Sequence changes in a nanobody against a Bacillaceae cyclophilin-like fold protein

Target, the cyclophilin-like fold protein: MNLENQYLILSFGDEKLKASLENNATVREFIQYLPVTFTMNDLFNREKFVEVNDLEVERTISSYGKGDISYWTPGRALVIYYKDDDEPIHGLVKLGEILDGTERLENYPGNIEITIDIE

Starting nanobody: EVQLVESGGGVVQPGGSLRLSCAASGFLIRFAYLYWYRQAAGIERELIASITLDGRTLYVDSVKGRFTISRDNSENTMYLQMNSLRAEDTGLYYCAAVPLDDGLPRREYWGQGTLVTVSS

This is the structural model for those sequences.
């Protein structure tokens, strides 16, 4: 499956953000569930986080950056990082990256509903 | 001040059992993601078992049915019960945690590892 011209759309509050997609097995399985509205927790003033179903994993990485949308294998969790940190977290699969406006997630402390769809 | 200390590794015959412990200090394990990794010589480390916040236990296929992850919140200790051990289970076993305490640094904490050797 070629995902080069497809994007994730993240909607929360009055915001709508566009994110790129990686080309891996985890993404191909993840997008089959979309659209989905997640009730996501805020963790560490760094990330939005929710447990999801098991997804297929081929390889993992230990790094992340601001704007990354990742699947964290140990927790079976979808993670949206909105701040940078230099401490590694093992077991990540990058799903995509927010293209612009990542910092708007900082305006929604606590739990928020985020609808994710593909365009 | 955050520490994870593994114990319970050792030498055991095939088909035997071991119970690994991971004693945590500096945070409450009730409010953390907890998991075990193992690393055999010449092989990438692998996740083998985890506990989510709601208590759901997750296992990789190679250990499912043989290993049981658990926690004792009153002792602040995580366990890995390993039954029906095989030679391929030999390796260093690491416990790991991601605490959800906002007062702690945002990171993954690891123990030093405990060696499990399955041999005659």
């Amino acid at each position: 499956m070629n995902l080069e011209n497809q994007y994730l759309i993240l909607s929360f509050g009055d915001e709508k953000l566009k994110a790129s997609l990686e080309n891996n097995a985890t993404v191909r399985e993840f997008i089959q569930y979309l659209p989905v509205t997640f009730t996501m927790n805020d963790l560490f003033n760094r990330e939005k986080f929710v447990e999801v179903n098991d997804l297929e994993v081929e390889r993992t990485i230990s790094s992340y950056g601001k704007g990354d949308i990742s699947y964290w294998t140990p927790g079976r969790a979808l993670v949206i990082y909105y701040k940078d940190d230099d401490e590694p977290i093992h077991g990540l699969v990058k799903l995509g990256e927010i293209l612009d406006g990542t910092e708007r997630l900082e305006n929604y402390p606590g739990n928020i509903e985020i609808t994710i769809d593909i365009e | 001040e955050v520490q994870l200390v593994e114990s319970g590794g050792g030498v055991v015959q095939p088909g035997g059992s071991l119970r690994l412990s991971c004693a945590a200090s500096g945070f409450l394990i009730r409010f953390a993601y907890l998991y075990w990794y193992r690393q055999a010589a010449g092989i990438e480390r692998e996740l083998i078992a985890s506990i989510t916040l709601d208590g759901r236990t997750l296992y990789v296929d190679s250990v499912k049915g043989r290993f049981t992850i658990s926690r004792d919140n009153s002792e602040n200790t995580m366990y890995l019960q390993m039954n029906s051990l095989r030679a391929e289970d030999t390796g260093l076993y690491y416990c790991a945690a991601v605490p959800l305490d906002d007062g702690l640094p945002r990171r993954e904490y690891w123990g030093q590892g405990t060696l499990v050797t399955v041999s005659s």

The target site combines nonpolar residues (L43, F44, F49, W72, P74, I89) with acidic ones (E47, E51, D85, E87), along with R46, R76 and H90. The binder meets it with all three CDR loops and framework residues L47 and W110. Numbering is sequential along each chain and follows no antibody scheme.

All structures and effects on binding are a prediction model's estimates, presumably reasonable but not measured. Every change is in the binder, and each mutant is built from and compared with the template, the best design so far.

1. Y33K, V98M and R107N replace a tyrosine that contacts target F49, W72 and G75 and hydrogen-bonds to E51, a valine against W72, and an arginine paired with E87. The set is predicted to be strongly unfavorable for binding. No reliable pose emerges, perhaps because both the ring and the salt bridge are gone.

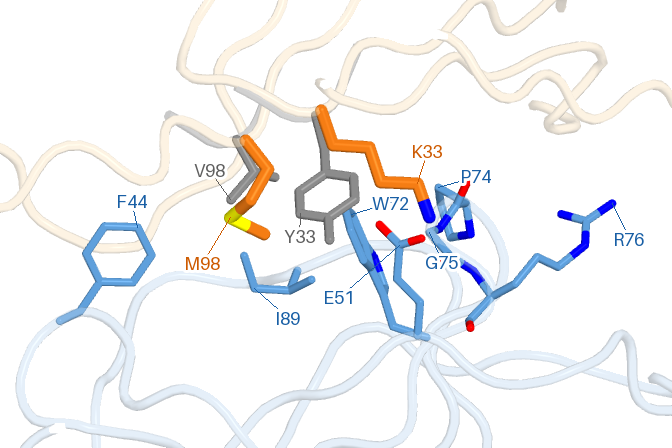
Y33K and V98M overlaid on the template pose near target E51 and W72, with old side chains gray, new ones orange and target residues blue. The close-ups each come from a single predicted structure, whose polar contacts are dashed; the text counts only contacts that most of the models share.

2. L58Y, L100G and E108D alter contacts with target R76, L43/F44 and I89/H90, respectively. By the model's reckoning, this mutant is a weaker binder than the template. Its placement is uncertain. Glycine offers no side chain for packing, and aspartate may be too short to keep the hydrogen bonds to H90.

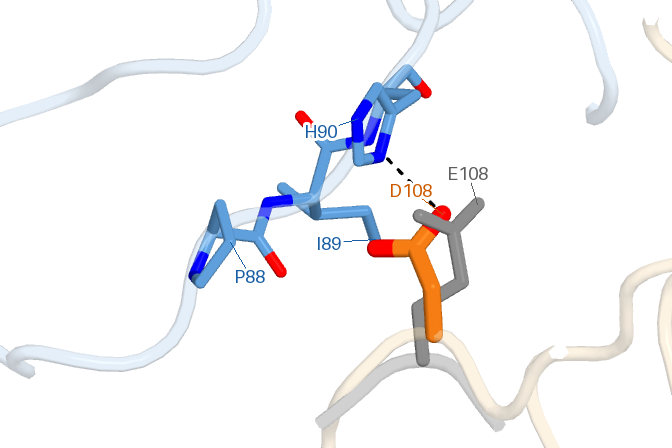
E108D beside target P88, I89 and H90.

3. T52H, V98M and E108N change residues lying against target E51, W72 and I89/H90. Given these changes, the binder is expected to bind far worse. The model cannot place it with confidence. Shortening and neutralizing the partner of H90 is one possible cause.

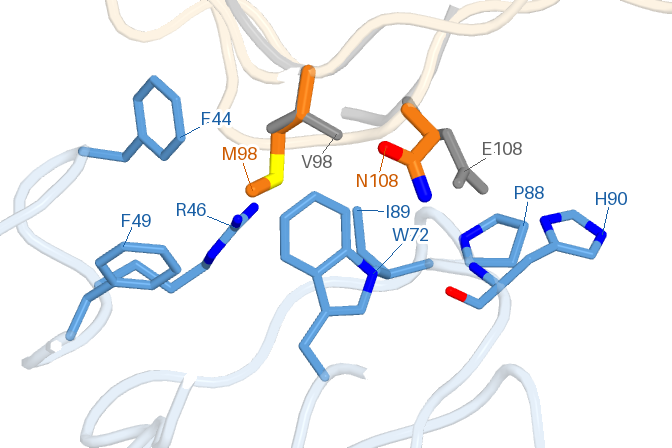
E108N and V98M overlaid on the template pose near target W72, I89 and H90.

4. L58D, D101V and R106W replace a leucine against target R76, an aspartate grazing F44, and an arginine against F44 and R46. Predicted affinity moves sharply downward. The binding geometry is unresolved, though tryptophan may fit poorly where the flexible arginine sits.

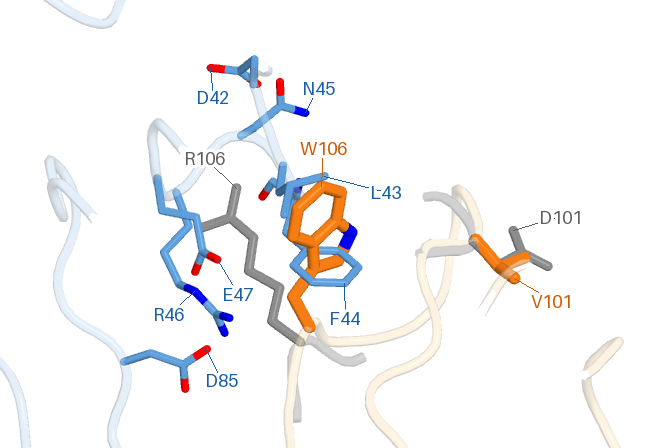
R106W and D101V overlaid on the template pose near target F44, R46 and E47.

5. Y33H, S50H and R107G affect the ring against target F49 and W72, a serine hydrogen-bonded to the P74 backbone, and the salt bridge to E87. The combination is computed to be highly unfavorable. No dependable pose results. Histidine may be a poor substitute for tyrosine and too bulky for the serine's place.

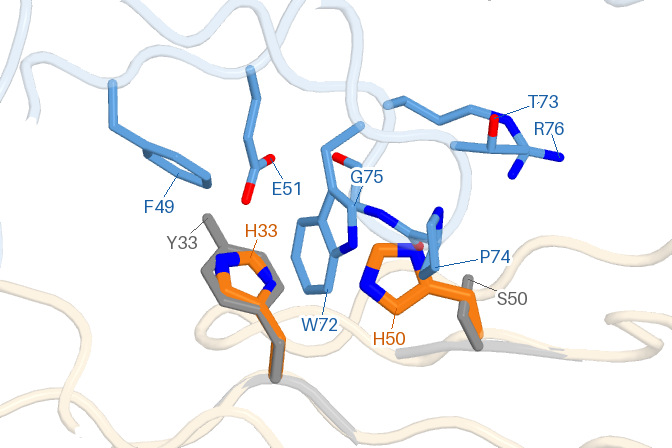
Y33H and S50H overlaid on the template pose near target E51, W72 and P74.

6. L53F and D102F replace a CDR2 leucine whose backbone hydrogen-bonds to target E51 and a CDR3 aspartate with no lasting contact. The model rates this mutant a much weaker binder than the template. It has no settled pose, and the old contacts do not explain so large a loss.

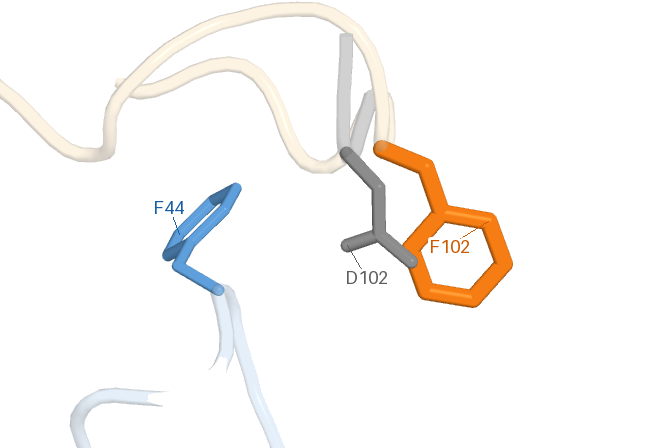
D102F near target F44.

7. Y33G and R107N remove the ring against target F49, E51, W72 and G75 and the charge paired with E87. With both changes, the nanobody is predicted to bind much worse. Its position is undetermined, but glycine plausibly leaves a cavity over the target's aromatic residues.

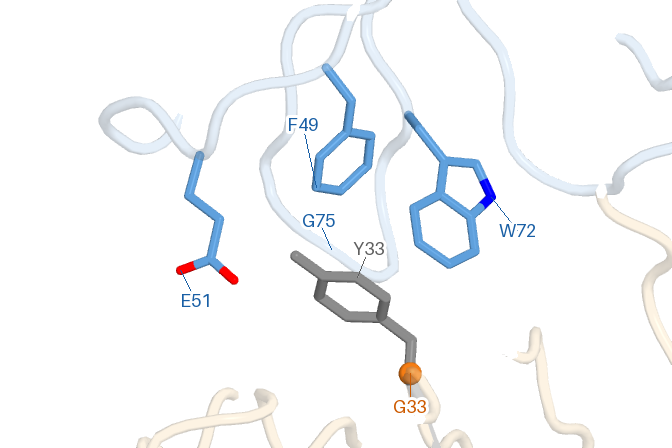
Y33G overlaid on the template pose near target F49, E51, W72 and G75.

8. L53K and V98L change the leucine with a backbone bond to target E51 and the CDR3 valine against W72. Modelled affinity moves upward, and this mutant becomes the template. Binder L98 stays against W72, K53 has no persistent contact, and R106 gains a salt bridge to target D85. Binder T52 and L100 lose packing against target E51 and F44. The longer leucine may fill the space by W72 better, although neither change is tested alone.

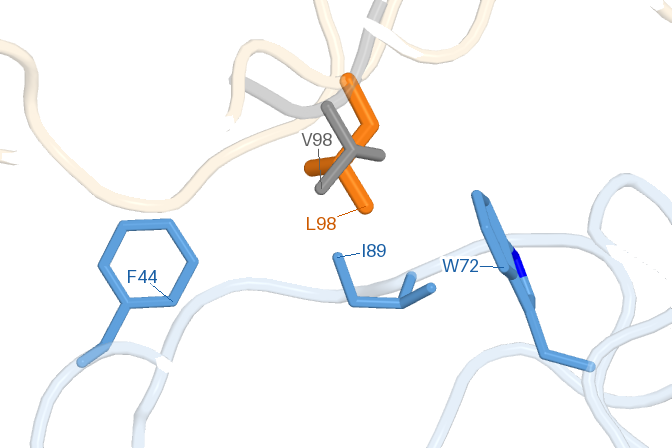
V98L beside target F44, W72 and I89.

9. R56I, L98A and R106W replace an arginine paired with target E51, the leucine on W72, and an arginine that now forms salt bridges to E47 and D85 and a hydrogen bond to Y64. The set is predicted to be very unfavorable. No trustworthy pose is found. Removing two cations from an acidic surface while shrinking a nonpolar contact could account for this.

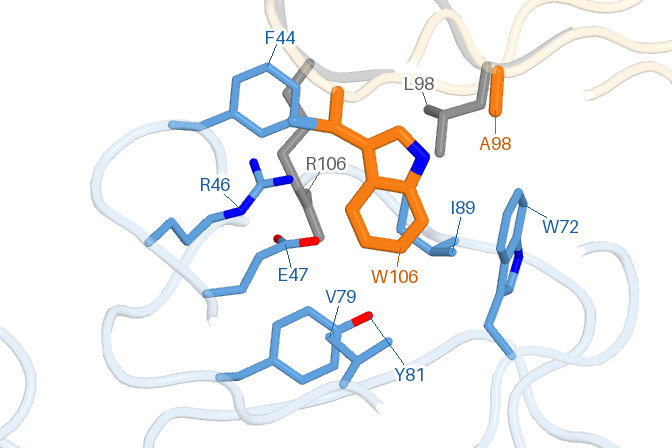
R106W and L98A near target F44, E47, W72 and I89.

10. L98F and L100V change two CDR3 leucines, one against target W72 and one just brushing F44. By the model's reckoning, the mutant is a stronger binder, and it becomes the template. Binder F98 spans target F44, W72 and I89, while V100 rests on target L43. Binder D102 gains a hydrogen bond to the F44 backbone, and R106 loses its close like-charge approach to target R46. The ring probably fills the nonpolar patch more completely, though the valine may also contribute.

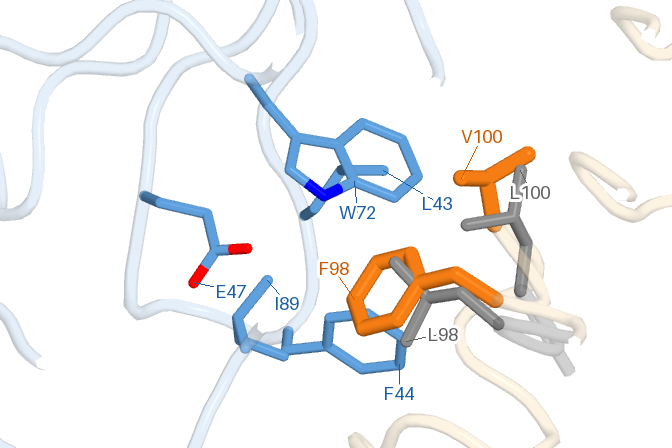
L98F and L100V with target L43, F44, W72 and I89.

11. R56S and R106Y replace the arginines paired with target E51 and with E47 and D85. The mutant is expected to bind about as well as the template, which is retained. Binder S56 makes no stable contact, but Y106 keeps the arginine's packing partners, adds target I89 and hydrogen-bonds to E47. These contacts may offset the lost salt bridges.

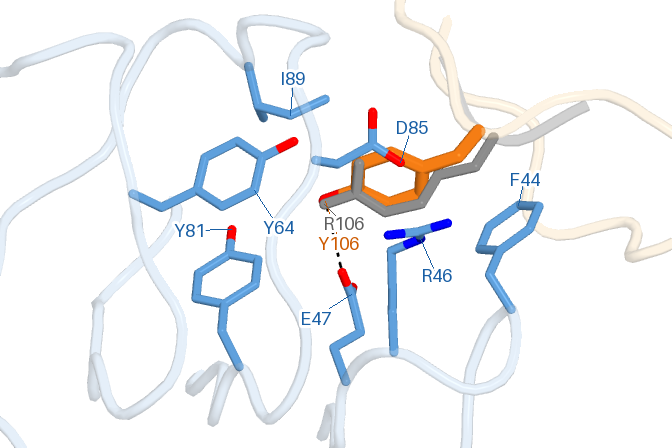
R106Y among target F44, E47, Y64, D85 and I89.

12. Y33K and R106M replace the ring against target F49 and W72 and the arginine bonded to E47, Y64 and D85. Computed affinity falls steeply. The pose is uncertain. Lysine presumably cannot reproduce the ring's packing, and methionine lacks the hydrogen-bond donors of arginine or tyrosine.

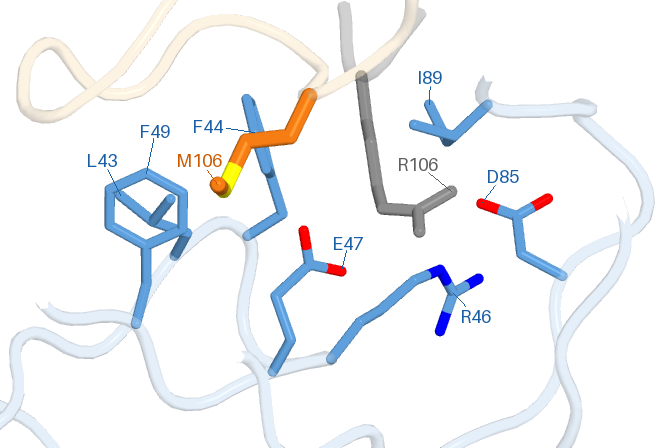
R106M overlaid on the template pose near target F44, E47 and D85.

13. T52W, L58E and V100F change a threonine grazing target E51 and R76, the leucine on R76, and the valine on L43. Together they are predicted to be unfavorable. Binder W52 lies against R76, but E58 sits near the like charge of target D54. Binder F100 scarcely reaches L43, and Y33 loses its packing against E51. Repulsion and poorer packing probably outweigh the new contact.

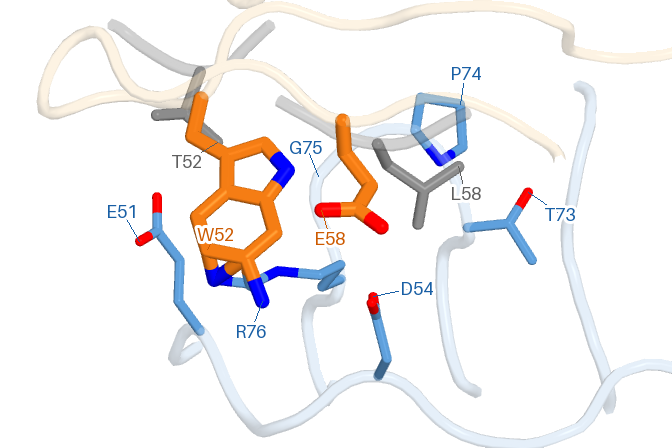
T52W and L58E near target E51, D54 and R76.

14. D102E and E108G alter an aspartate bonded to the target F44 backbone and a glutamate bonded to both the backbone and side chain of H90. The model judges this mutant a far weaker binder. It yields no reliable pose. Glycine cannot make the glutamate's bonds, which seems the likelier cause.

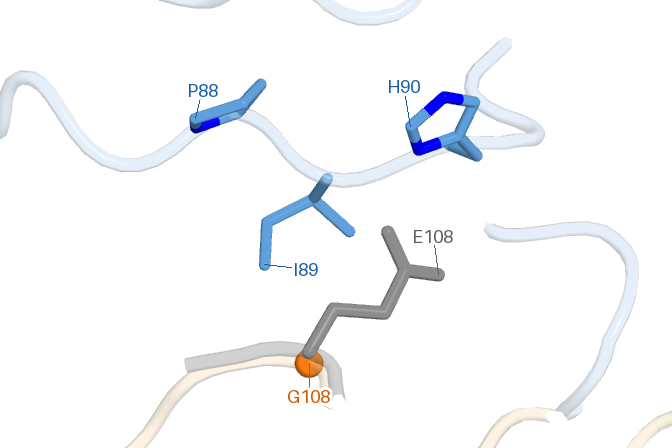
E108G overlaid on the template pose near target P88, I89 and H90.

15. L58Y, G103S and L104V replace the CDR2 leucine on target R76, a CDR3 glycine without regular contact, and a leucine skimming F44. So changed, the nanobody is predicted to bind better, and it becomes the template. Binder Y58 lies against R76, while S103 and V104 remain peripheral. Binder T52 regains packing against target E51, and R106 loses packing against target E47. An aromatic face may suit the flat charged group of R76. If so, the loss in mutant 2 reflects its other changes.

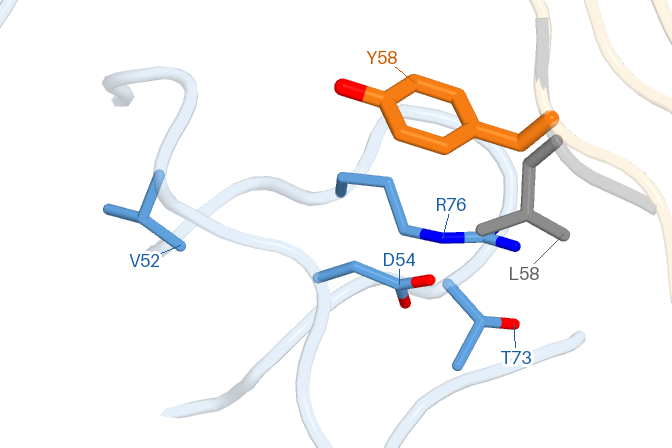
L58Y beside target V52, D54, T73 and R76.

16. I29V and F31R change CDR1 residues that make no sustained contact with the target. Expected affinity hardly moves, and the template is kept. Neither new side chain engages the target, which probably explains the tolerance.

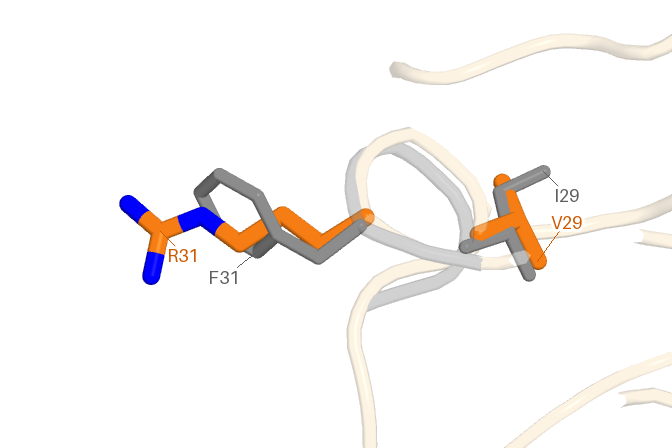
I29V and F31R, with no target residue close enough to be drawn.

17. Y33K and V104M replace the tyrosine against target F49, E51, W72 and G75 and a valine at the edge of F44. The pair is modelled as strongly unfavorable. No clear pose emerges. Since the valine makes so little contact, the missing tyrosine is the more plausible cause.

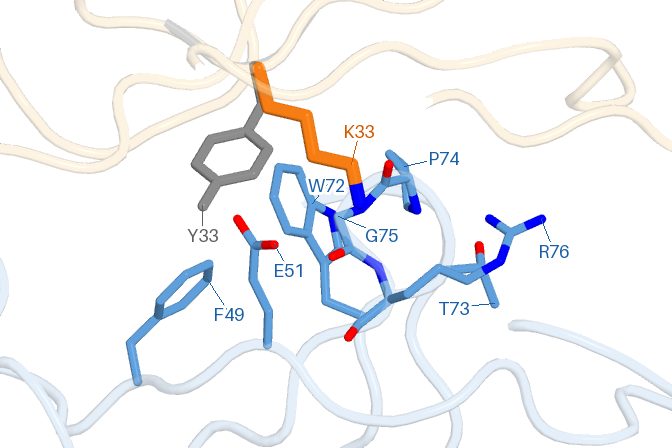
Y33K overlaid on the template pose near target F49, E51, W72 and G75.

18. S50R and R56K change the serine bonded to the target P74 backbone and the arginine paired with E51. By the model's estimate, this mutant is a much weaker binder. Binder R50 keeps the P74 bond and gains a salt bridge to target D54, but K56 loses the bridge to E51. Both new side chains lie near target R76, so repulsion probably dominates.

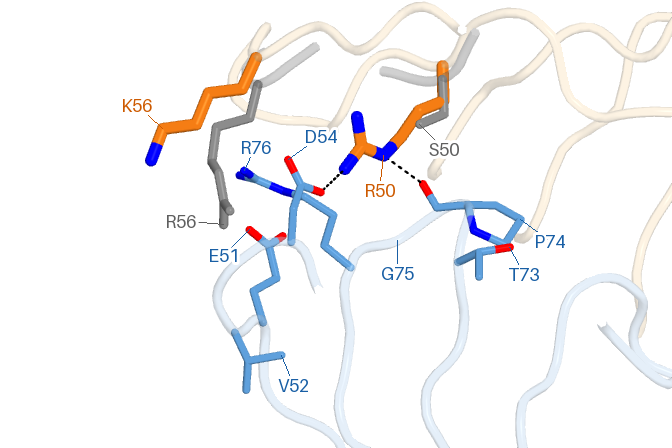
S50R and R56K near target E51, D54, P74 and R76.

The best design is mutant 15, which carries L53K, L58Y, V98F, L100V, G103S and L104V. It is predicted to bind far better than the starting nanobody, with a confidently modelled interface.

Final sequence: EVQLVESGGGVVQPGGSLRLSCAASGFLIRFAYLYWYRQAAGIERELIASITKDGRTYYVDSVKGRFTISRDNSENTMYLQMNSLRAEDTGLYYCAAFPVDDSVPRREYWGQGTLVTVSS

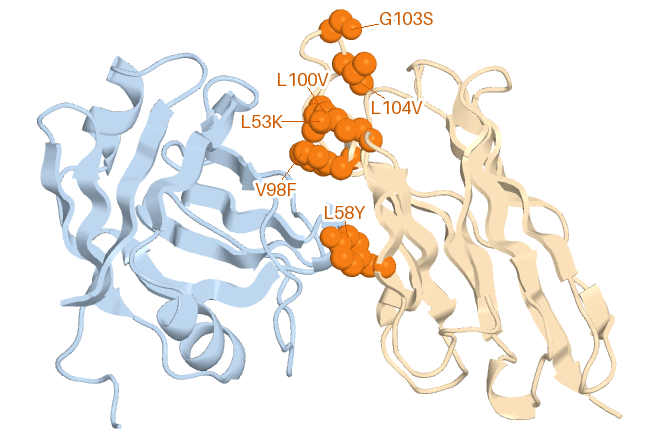
The final complex, with the target pale blue, the binder pale orange and side chains that differ from the start as orange spheres.

Because every mutant combines changes, preferences at single positions are inferences. The predictions favor aromatic side chains at three binder positions: Y33 against target F49, E51 and W72, F98 across F44, W72 and I89, and Y58 against R76. Compact V100 suits target L43. Binder Y35, L47 and W110 also carry the interface but are never varied.

Among polar contacts, the predictions favor a small serine at binder position 50 for target P74, and a glutamate at 108 long enough to reach target H90. Position 106 appears to need a side chain that both packs and donates hydrogen bonds near target E47 and D85. Arginine serves, and tyrosine is comparable when paired with R56S.

The predictions argue against replacing binder Y33, shortening E108, enlarging S50, or putting tryptophan or methionine at 106. They also disfavor an acid at 58, near target D54, and added positive charge beside target R76.